User: A methionine sits between a lysine and a glycine, just where a helix gives way to a loop, in the site I want to bind. The target is a MarR family protein from Pontibacter, and I have a 70-residue minibinder for it.

Target sequence: MTLDEQKKALIERIGIFHEKMGLQPVAGRILGLMYVADRPALTFDEIREELSISKSATSTALNLLIETGPVEYITFPGDRKRYFRLKTSNWRDALTKRIDNIINFKVLLKEVLECRTDKTSEFNTCLGEFVDFLDFLQEELPNLLDKWEKSRVK

Starting binder: HKLSAKELAKKYEKLFEQFFKVWKDLSEENLDKFAELIRKTKDPEVKEIFGDLAFLLFILNEIKKKKESQ

Advisor: That is the target's Met21. The binder's second and third helices meet the region around it, while its first helix lies along target residues including Leu108, Phe123 and Phe130. Every structure and outcome here is computed, with no experimental check.

User: The first trial changes phenylalanine 16 to glutamine and alanine 35 to aspartate. Binder Phe16 touches target Leu109 and Phe123, and Ala35 touches target Phe17 and Lys20. Would ordering this give me a better binder?

Advisor: No, a worse one is predicted, with no reliable placement on the target. Both mutations put polar groups against greasy surfaces, so either could be responsible.

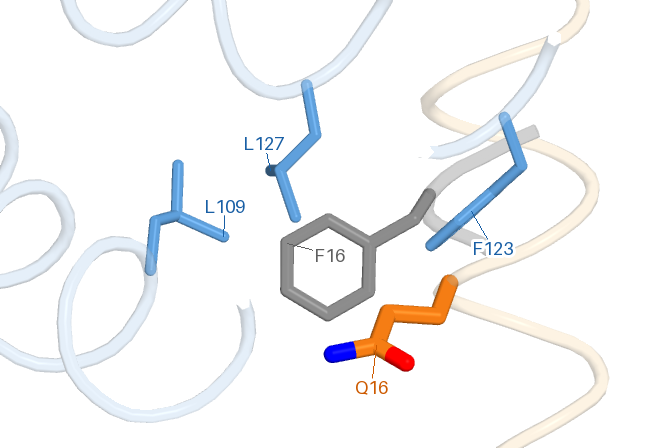
Phenylalanine 16 to glutamine near target Leu109, Phe123 and Leu127, with the old side chain gray, the new one orange and target residues blue. Here and below, any dashes link polar atoms that lie close in one sampled model; some don't hold up in repeat predictions, and the text doesn't count them.

User: What is alanine 35 to glutamine alone likely to do to binding, at that same spot against target Phe17 and Lys20?

Advisor: Likely diminish it. The complex again has no dependable arrangement. The second helix may lie too close to the target here to admit a longer side chain.

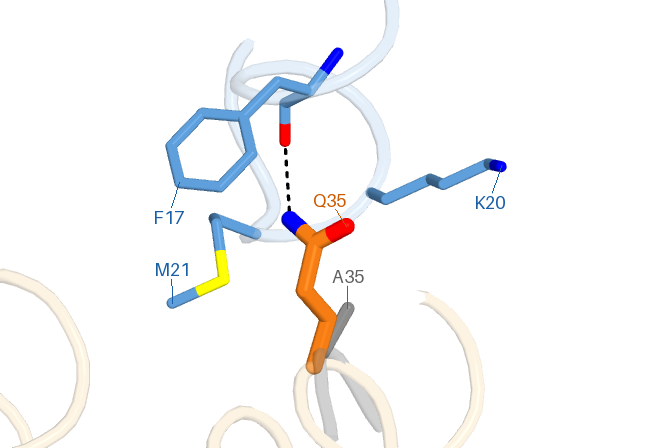
Alanine 35 to glutamine, with target Phe17, Lys20 and Met21.

User: Binder Leu31 touches target Phe17, and Arg39 lies against target Lys20, Met21 and Gly22. Does changing leucine 31 to phenylalanine and arginine 39 to glutamine bring stronger binding?

Advisor: No, predicted binding about matches the starting design, which remains the current lead. Phe31 spreads over target Phe17, Lys20 and Met21. Gln39 hydrogen-bonds to the target's Lys20 backbone and still touches Met21 and Gly22. These added contacts bring no net benefit.

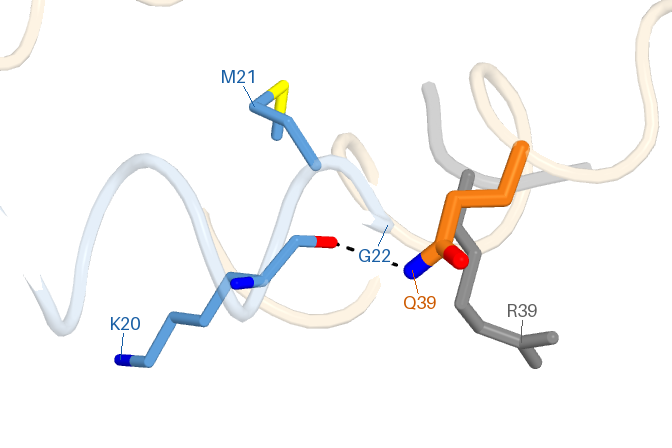
Arginine 39 to glutamine, with target Lys20, Met21 and Gly22.

User: Should alanine 35 to phenylalanine, again facing target Phe17 and Lys20, be considered a gain-of-binding variant?

Advisor: No, it is predicted to lose binding, and its position on the target is uncertain. Since a hydrophobic ring fares poorly just as polar glutamine does, size is the likelier problem.

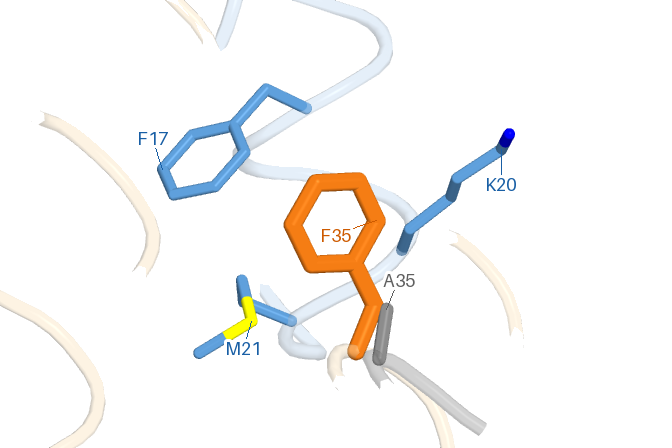
Alanine 35 to phenylalanine, with target Phe17, Lys20 and Met21.

User: Binder Leu53, in the third helix, rests on target Ile102. Is it true that leucine 53 to arginine would impair recognition?

Advisor: True, predicted recognition is badly impaired, and no trustworthy binding arrangement emerges. A long, charged side chain is probably costly to bury against this hydrophobic surface.

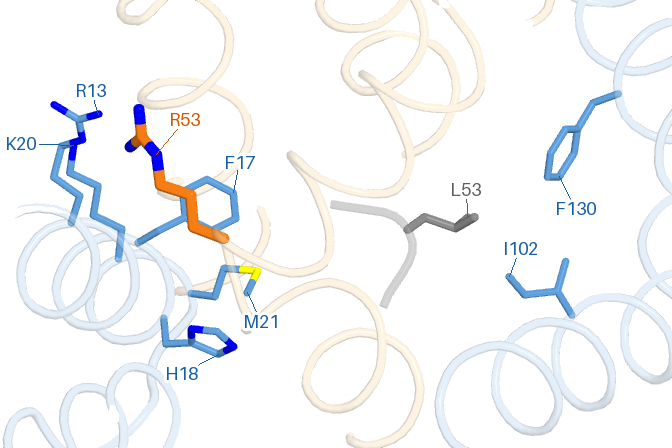
Leucine 53 to arginine, laid onto the earlier design's pose, with target residues including Phe17, Met21, Ile102 and Phe130.

User: Binder Phe19 contacts target Phe130. Is the interaction likely to be reinforced by phenylalanine 19 to tyrosine?

Advisor: No, it is likely left as is. Tyr19 keeps the Phe130 contact, while the second helix trades some contacts for others. The shared ring seems to do the work, with the hydroxyl merely tolerated. The starting design stays.

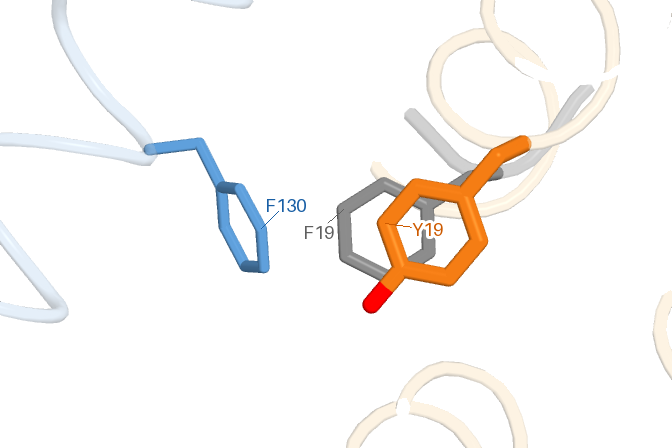
Phenylalanine 19 to tyrosine, with target Phe130.

User: Would alanine 35 to glycine, removing the methyl that touches target Phe17 and Lys20, give me a better binder?

Advisor: Yes, a better one is predicted, and it becomes the current lead. Gly35 only brushes target Glu19, Lys20 and Gly22, and the binder shifts. Its Ile38 reaches target Gly22, while its Arg39 touches target Leu23 and hydrogen-bonds to the Glu19 backbone. Some contacts go, including binder Leu31 with target Phe17. Losing the methyl probably lets the helix settle against the target's loop, which fits the losses with every larger residue tried here.

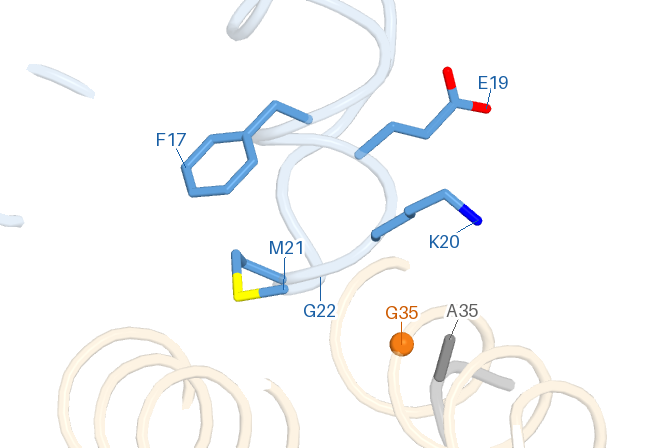
Alanine 35 to glycine, with target Phe17, Glu19, Lys20, Met21 and Gly22.

User: Binder Phe20 now touches target Phe123 and Cys126. What is phenylalanine 20 to leucine likely to do to binding?

Advisor: Likely enhance it greatly, so the current lead now carries both Gly35 and Leu20. The leucine keeps both contacts and adds target Leu127. Binder Phe16 moves from target Phe105 to Phe123 and Leu127, and binder Leu3 reaches target Leu108. A smaller, branched hydrophobe seems to seat the whole first helix better.

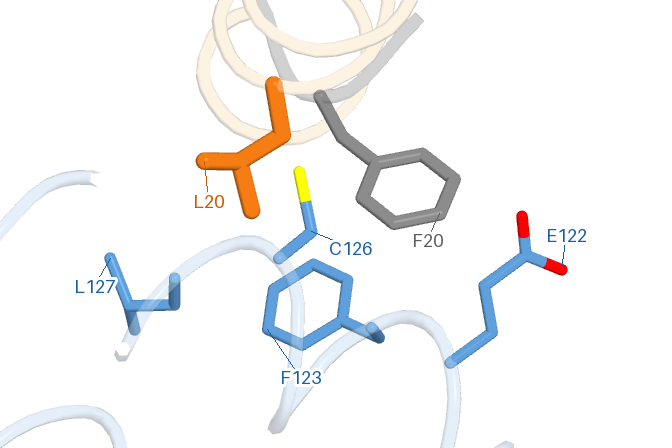
Phenylalanine 20 to leucine, with target Glu122, Phe123, Cys126 and Leu127.

User: Binder Glu48 grazes target Thr68, Lys97 and Asn101. Does glutamate 48 to glutamine bring stronger binding?

Advisor: No, predicted binding matches the current lead, so Glu48 stays. Gln48 remains only loosely near target Thr68 and Asn101, suggesting that the charge contributes little here.

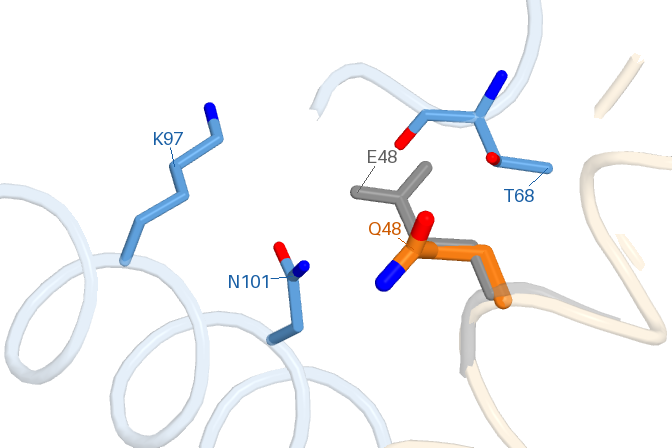
Glutamate 48 to glutamine, with target Thr68, Lys97 and Asn101.

User: Binder Leu3, in the loop before the first helix, sits on target Leu108. Is leucine 3 to glutamate a gain-of-binding variant?

Advisor: No, it is predicted to lose a great deal of binding. Glu3 finds no lasting partner, and binder Phe16 slips from target Phe123 and Leu127 back to Phe105. The leucine may pin down the end of the helix through a hydrophobic contact that a carboxylate cannot supply.

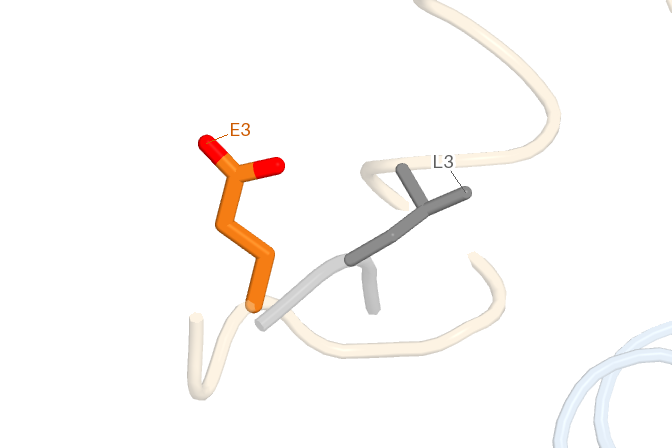
Leucine 3 to glutamate, with the old binder laid onto the new pose and no target residue close enough to draw.

User: Binder Leu8 touches target Phe105 and Leu108. Binder Asp52 lies against target Arg98 and Ile102, forming a salt bridge with Arg98 and a hydrogen bond with Asn101. Would leucine 8 to arginine with aspartate 52 to serine impair recognition?

Advisor: Yes, severely, according to the prediction. Arg8 makes no stable contact. Ser52 still touches target Arg98 and hydrogen-bonds to Asn101, but the salt bridge is gone. Binder Leu3 and Phe16 also lose the contacts that came with Leu20. With a hydrophobic contact and a charge pair removed together, the cost cannot be divided between them.

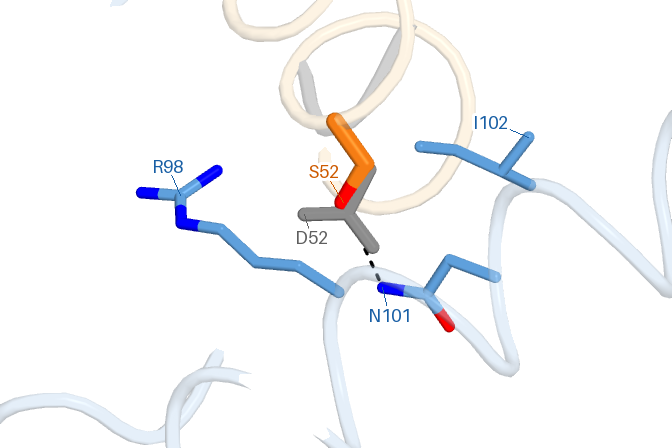
Aspartate 52 to serine, with target Arg98, Asn101 and Ile102.

User: Is the interaction likely to be reinforced by leucine 31 to phenylalanine with aspartate 52 to glycine? Binder Leu31 now only skims target Lys20, and Asp52 has the partners just described.

Advisor: No, it is likely undermined heavily. Phe31 touches target Met21, while Gly52 loses both the salt bridge and the hydrogen bond, and may loosen its helix too. Phe31 is tolerated in an earlier pairing, so suspicion falls on losing Asp52, though that mutation is never tried alone.

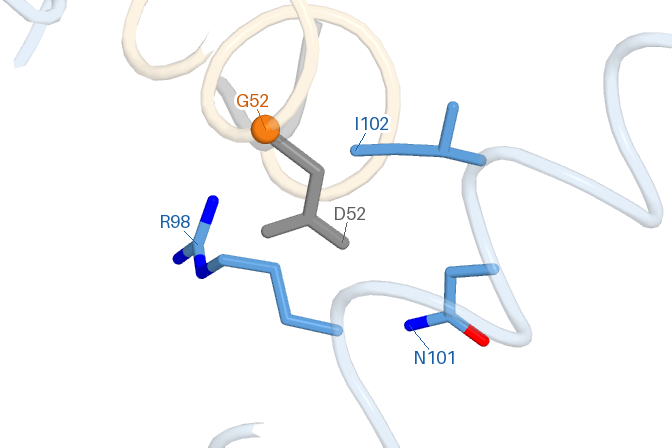
Aspartate 52 to glycine, with target Arg98, Asn101 and Ile102.

User: Binder Asp32 forms a salt bridge with target Lys20, and Phe58 touches target Phe17 and Met21. Would aspartate 32 to asparagine with phenylalanine 58 to isoleucine give me a better binder?

Advisor: Yes, the prediction is a better binder, and both mutations join the current lead. Asn32 gives up the salt bridge and hardly meets Lys20. Ile58 rests against target Phe17 and Lys20, and binder Ile38 gains target Met21. The smaller hydrophobe may make room around the methionine, but neither mutation can be credited separately.

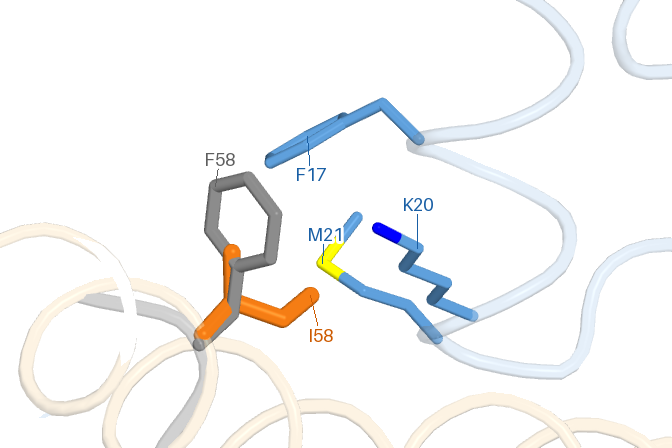
Phenylalanine 58 to isoleucine, with target Phe17, Lys20 and Met21.

User: Binder Glu28 also forms a salt bridge with target Lys20. What is glutamate 28 to aspartate likely to do to binding?

Advisor: Likely nothing, and Glu28 stays. Asp28 keeps the salt bridge, presumably because the flexible lysine can reach either acid.

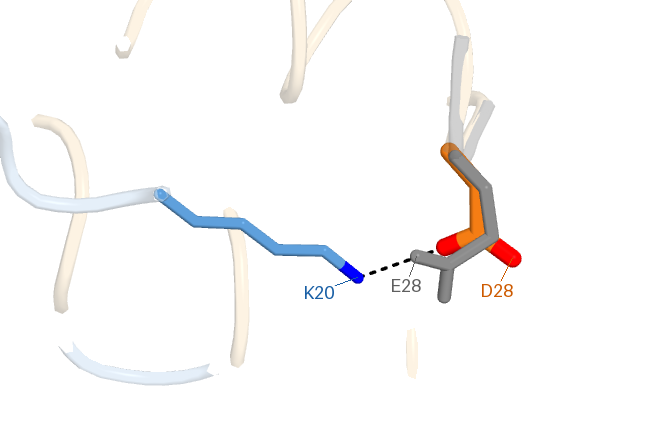
Glutamate 28 to aspartate, with target Lys20.

User: Binder Leu20 sits against target Phe123, Cys126 and Leu127, and Ala54 touches target Met21. Does leucine 20 to lysine with alanine 54 to leucine bring stronger binding?

Advisor: No, predicted binding weakens sharply. Both new side chains keep the old partners, but binder Leu3 leaves target Leu108, and binder Phe16 leaves target Leu127. A charge in the hydrophobic patch could explain the loss, as could crowding at Met21.

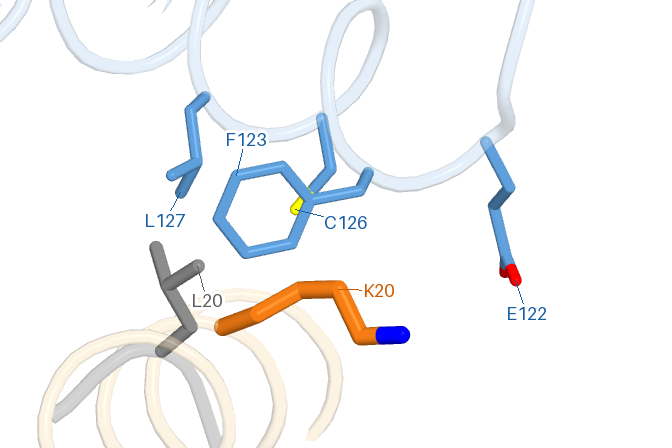
Leucine 20 to lysine, with target Glu122, Phe123, Cys126 and Leu127.

User: Binder Leu53 now touches target Ile102, Phe105 and Phe130. Is leucine 53 to threonine a gain-of-binding variant?

Advisor: No, it is predicted to be neutral, so Leu53 stays. Thr53 only just reaches those residues, while binder Leu56 gains target Leu137 and binder Phe19 gains target Leu109, which may compensate. A small, uncharged residue seems acceptable where arginine, in the starting design, is not.

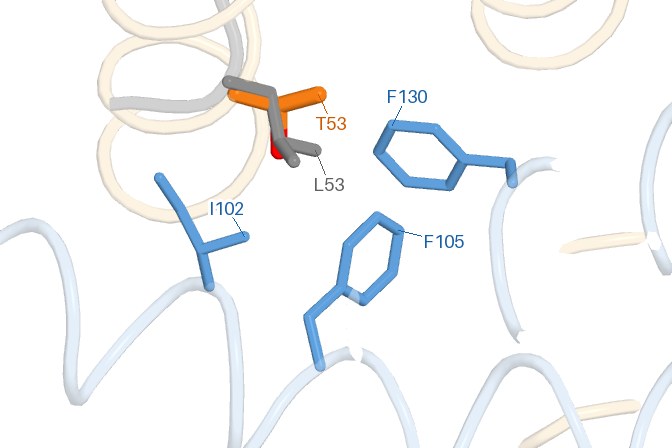
Leucine 53 to threonine, with target Ile102, Phe105 and Phe130.

User: Would leucine 20 to phenylalanine with glutamate 28 to aspartate impair recognition? Binder Leu20 touches target Phe123, Cys126 and Leu127, and Glu28 pairs with target Lys20.

Advisor: Yes, a large impairment is predicted. Both positions keep their partners, yet binder Phe16 loses target Phe123 and Leu127, and binder Leu3 loses target Leu108. Asp28 alone is neutral, which points to Phe20. Its ring probably holds the neighbouring residues away from the target.

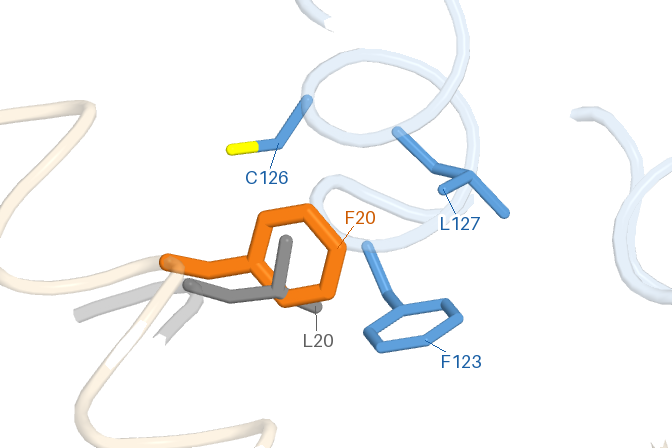
Leucine 20 to phenylalanine, with target Phe123, Cys126 and Leu127.

User: Binder Lys6 has no persistent target contact in the current lead. Is the interaction likely to be reinforced by lysine 6 to glutamate?

Advisor: No, it is likely left unchanged, and Lys6 stays. Glu6 has no regular partner either, which probably explains why reversing the charge matters so little.

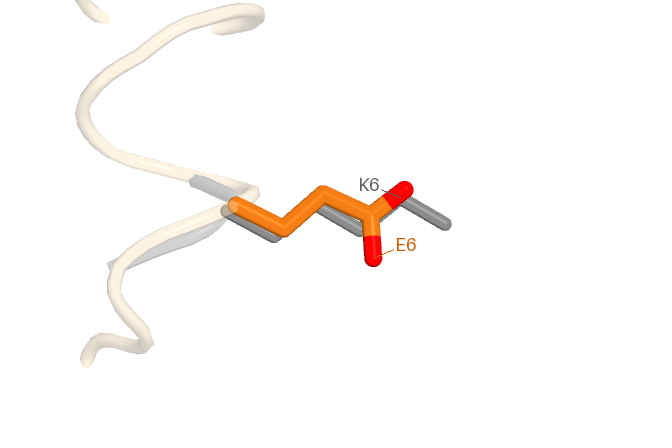
Lysine 6 to glutamate, with no target residue close enough to draw.

User: Which design comes out best, and what does this target want?

Advisor: The best carries phenylalanine 20 to leucine, aspartate 32 to asparagine, alanine 35 to glycine and phenylalanine 58 to isoleucine. It is predicted to bind far better than the starting design, with a confidently modelled interface.

Final binder: HKLSAKELAKKYEKLFEQFLKVWKDLSEENLNKFGELIRKTKDPEVKEIFGDLAFLLIILNEIKKKKESQ

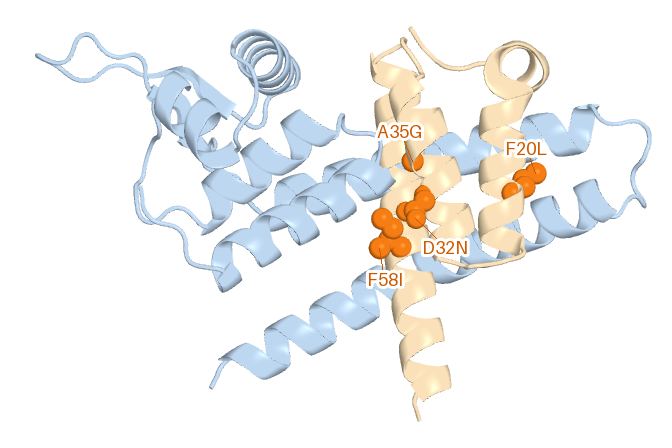
The whole final complex, with the target pale blue, the binder pale orange and side chains that differ from the start as orange spheres.

The predictions favor a well-seated hydrophobic first helix. Binder Leu3 and Leu8 cover target Leu108, Phe16 and Leu20 share target Phe123 and Leu127, and an aromatic ring at binder position 19 meets target Phe130. Binder Trp23, never varied, touches target Phe130 and Phe133 and hydrogen-bonds to the Cys126 backbone.

Around target Phe17, Lys20 and Met21, they favor little bulk: glycine at binder position 35, and isoleucine at 58 together with asparagine at 32. They also support keeping binder Asp52 against target Arg98 and Asn101, although that evidence comes only from paired mutations. Binder position 28 accepts either acid, 53 accepts leucine or threonine, and the charges at 6 and 48 seem to matter little.

The predictions argue against larger side chains at binder position 35, phenylalanine at 20, and charges facing the hydrophobic surface, most clearly at 3 and 53 and possibly at 8 and 20.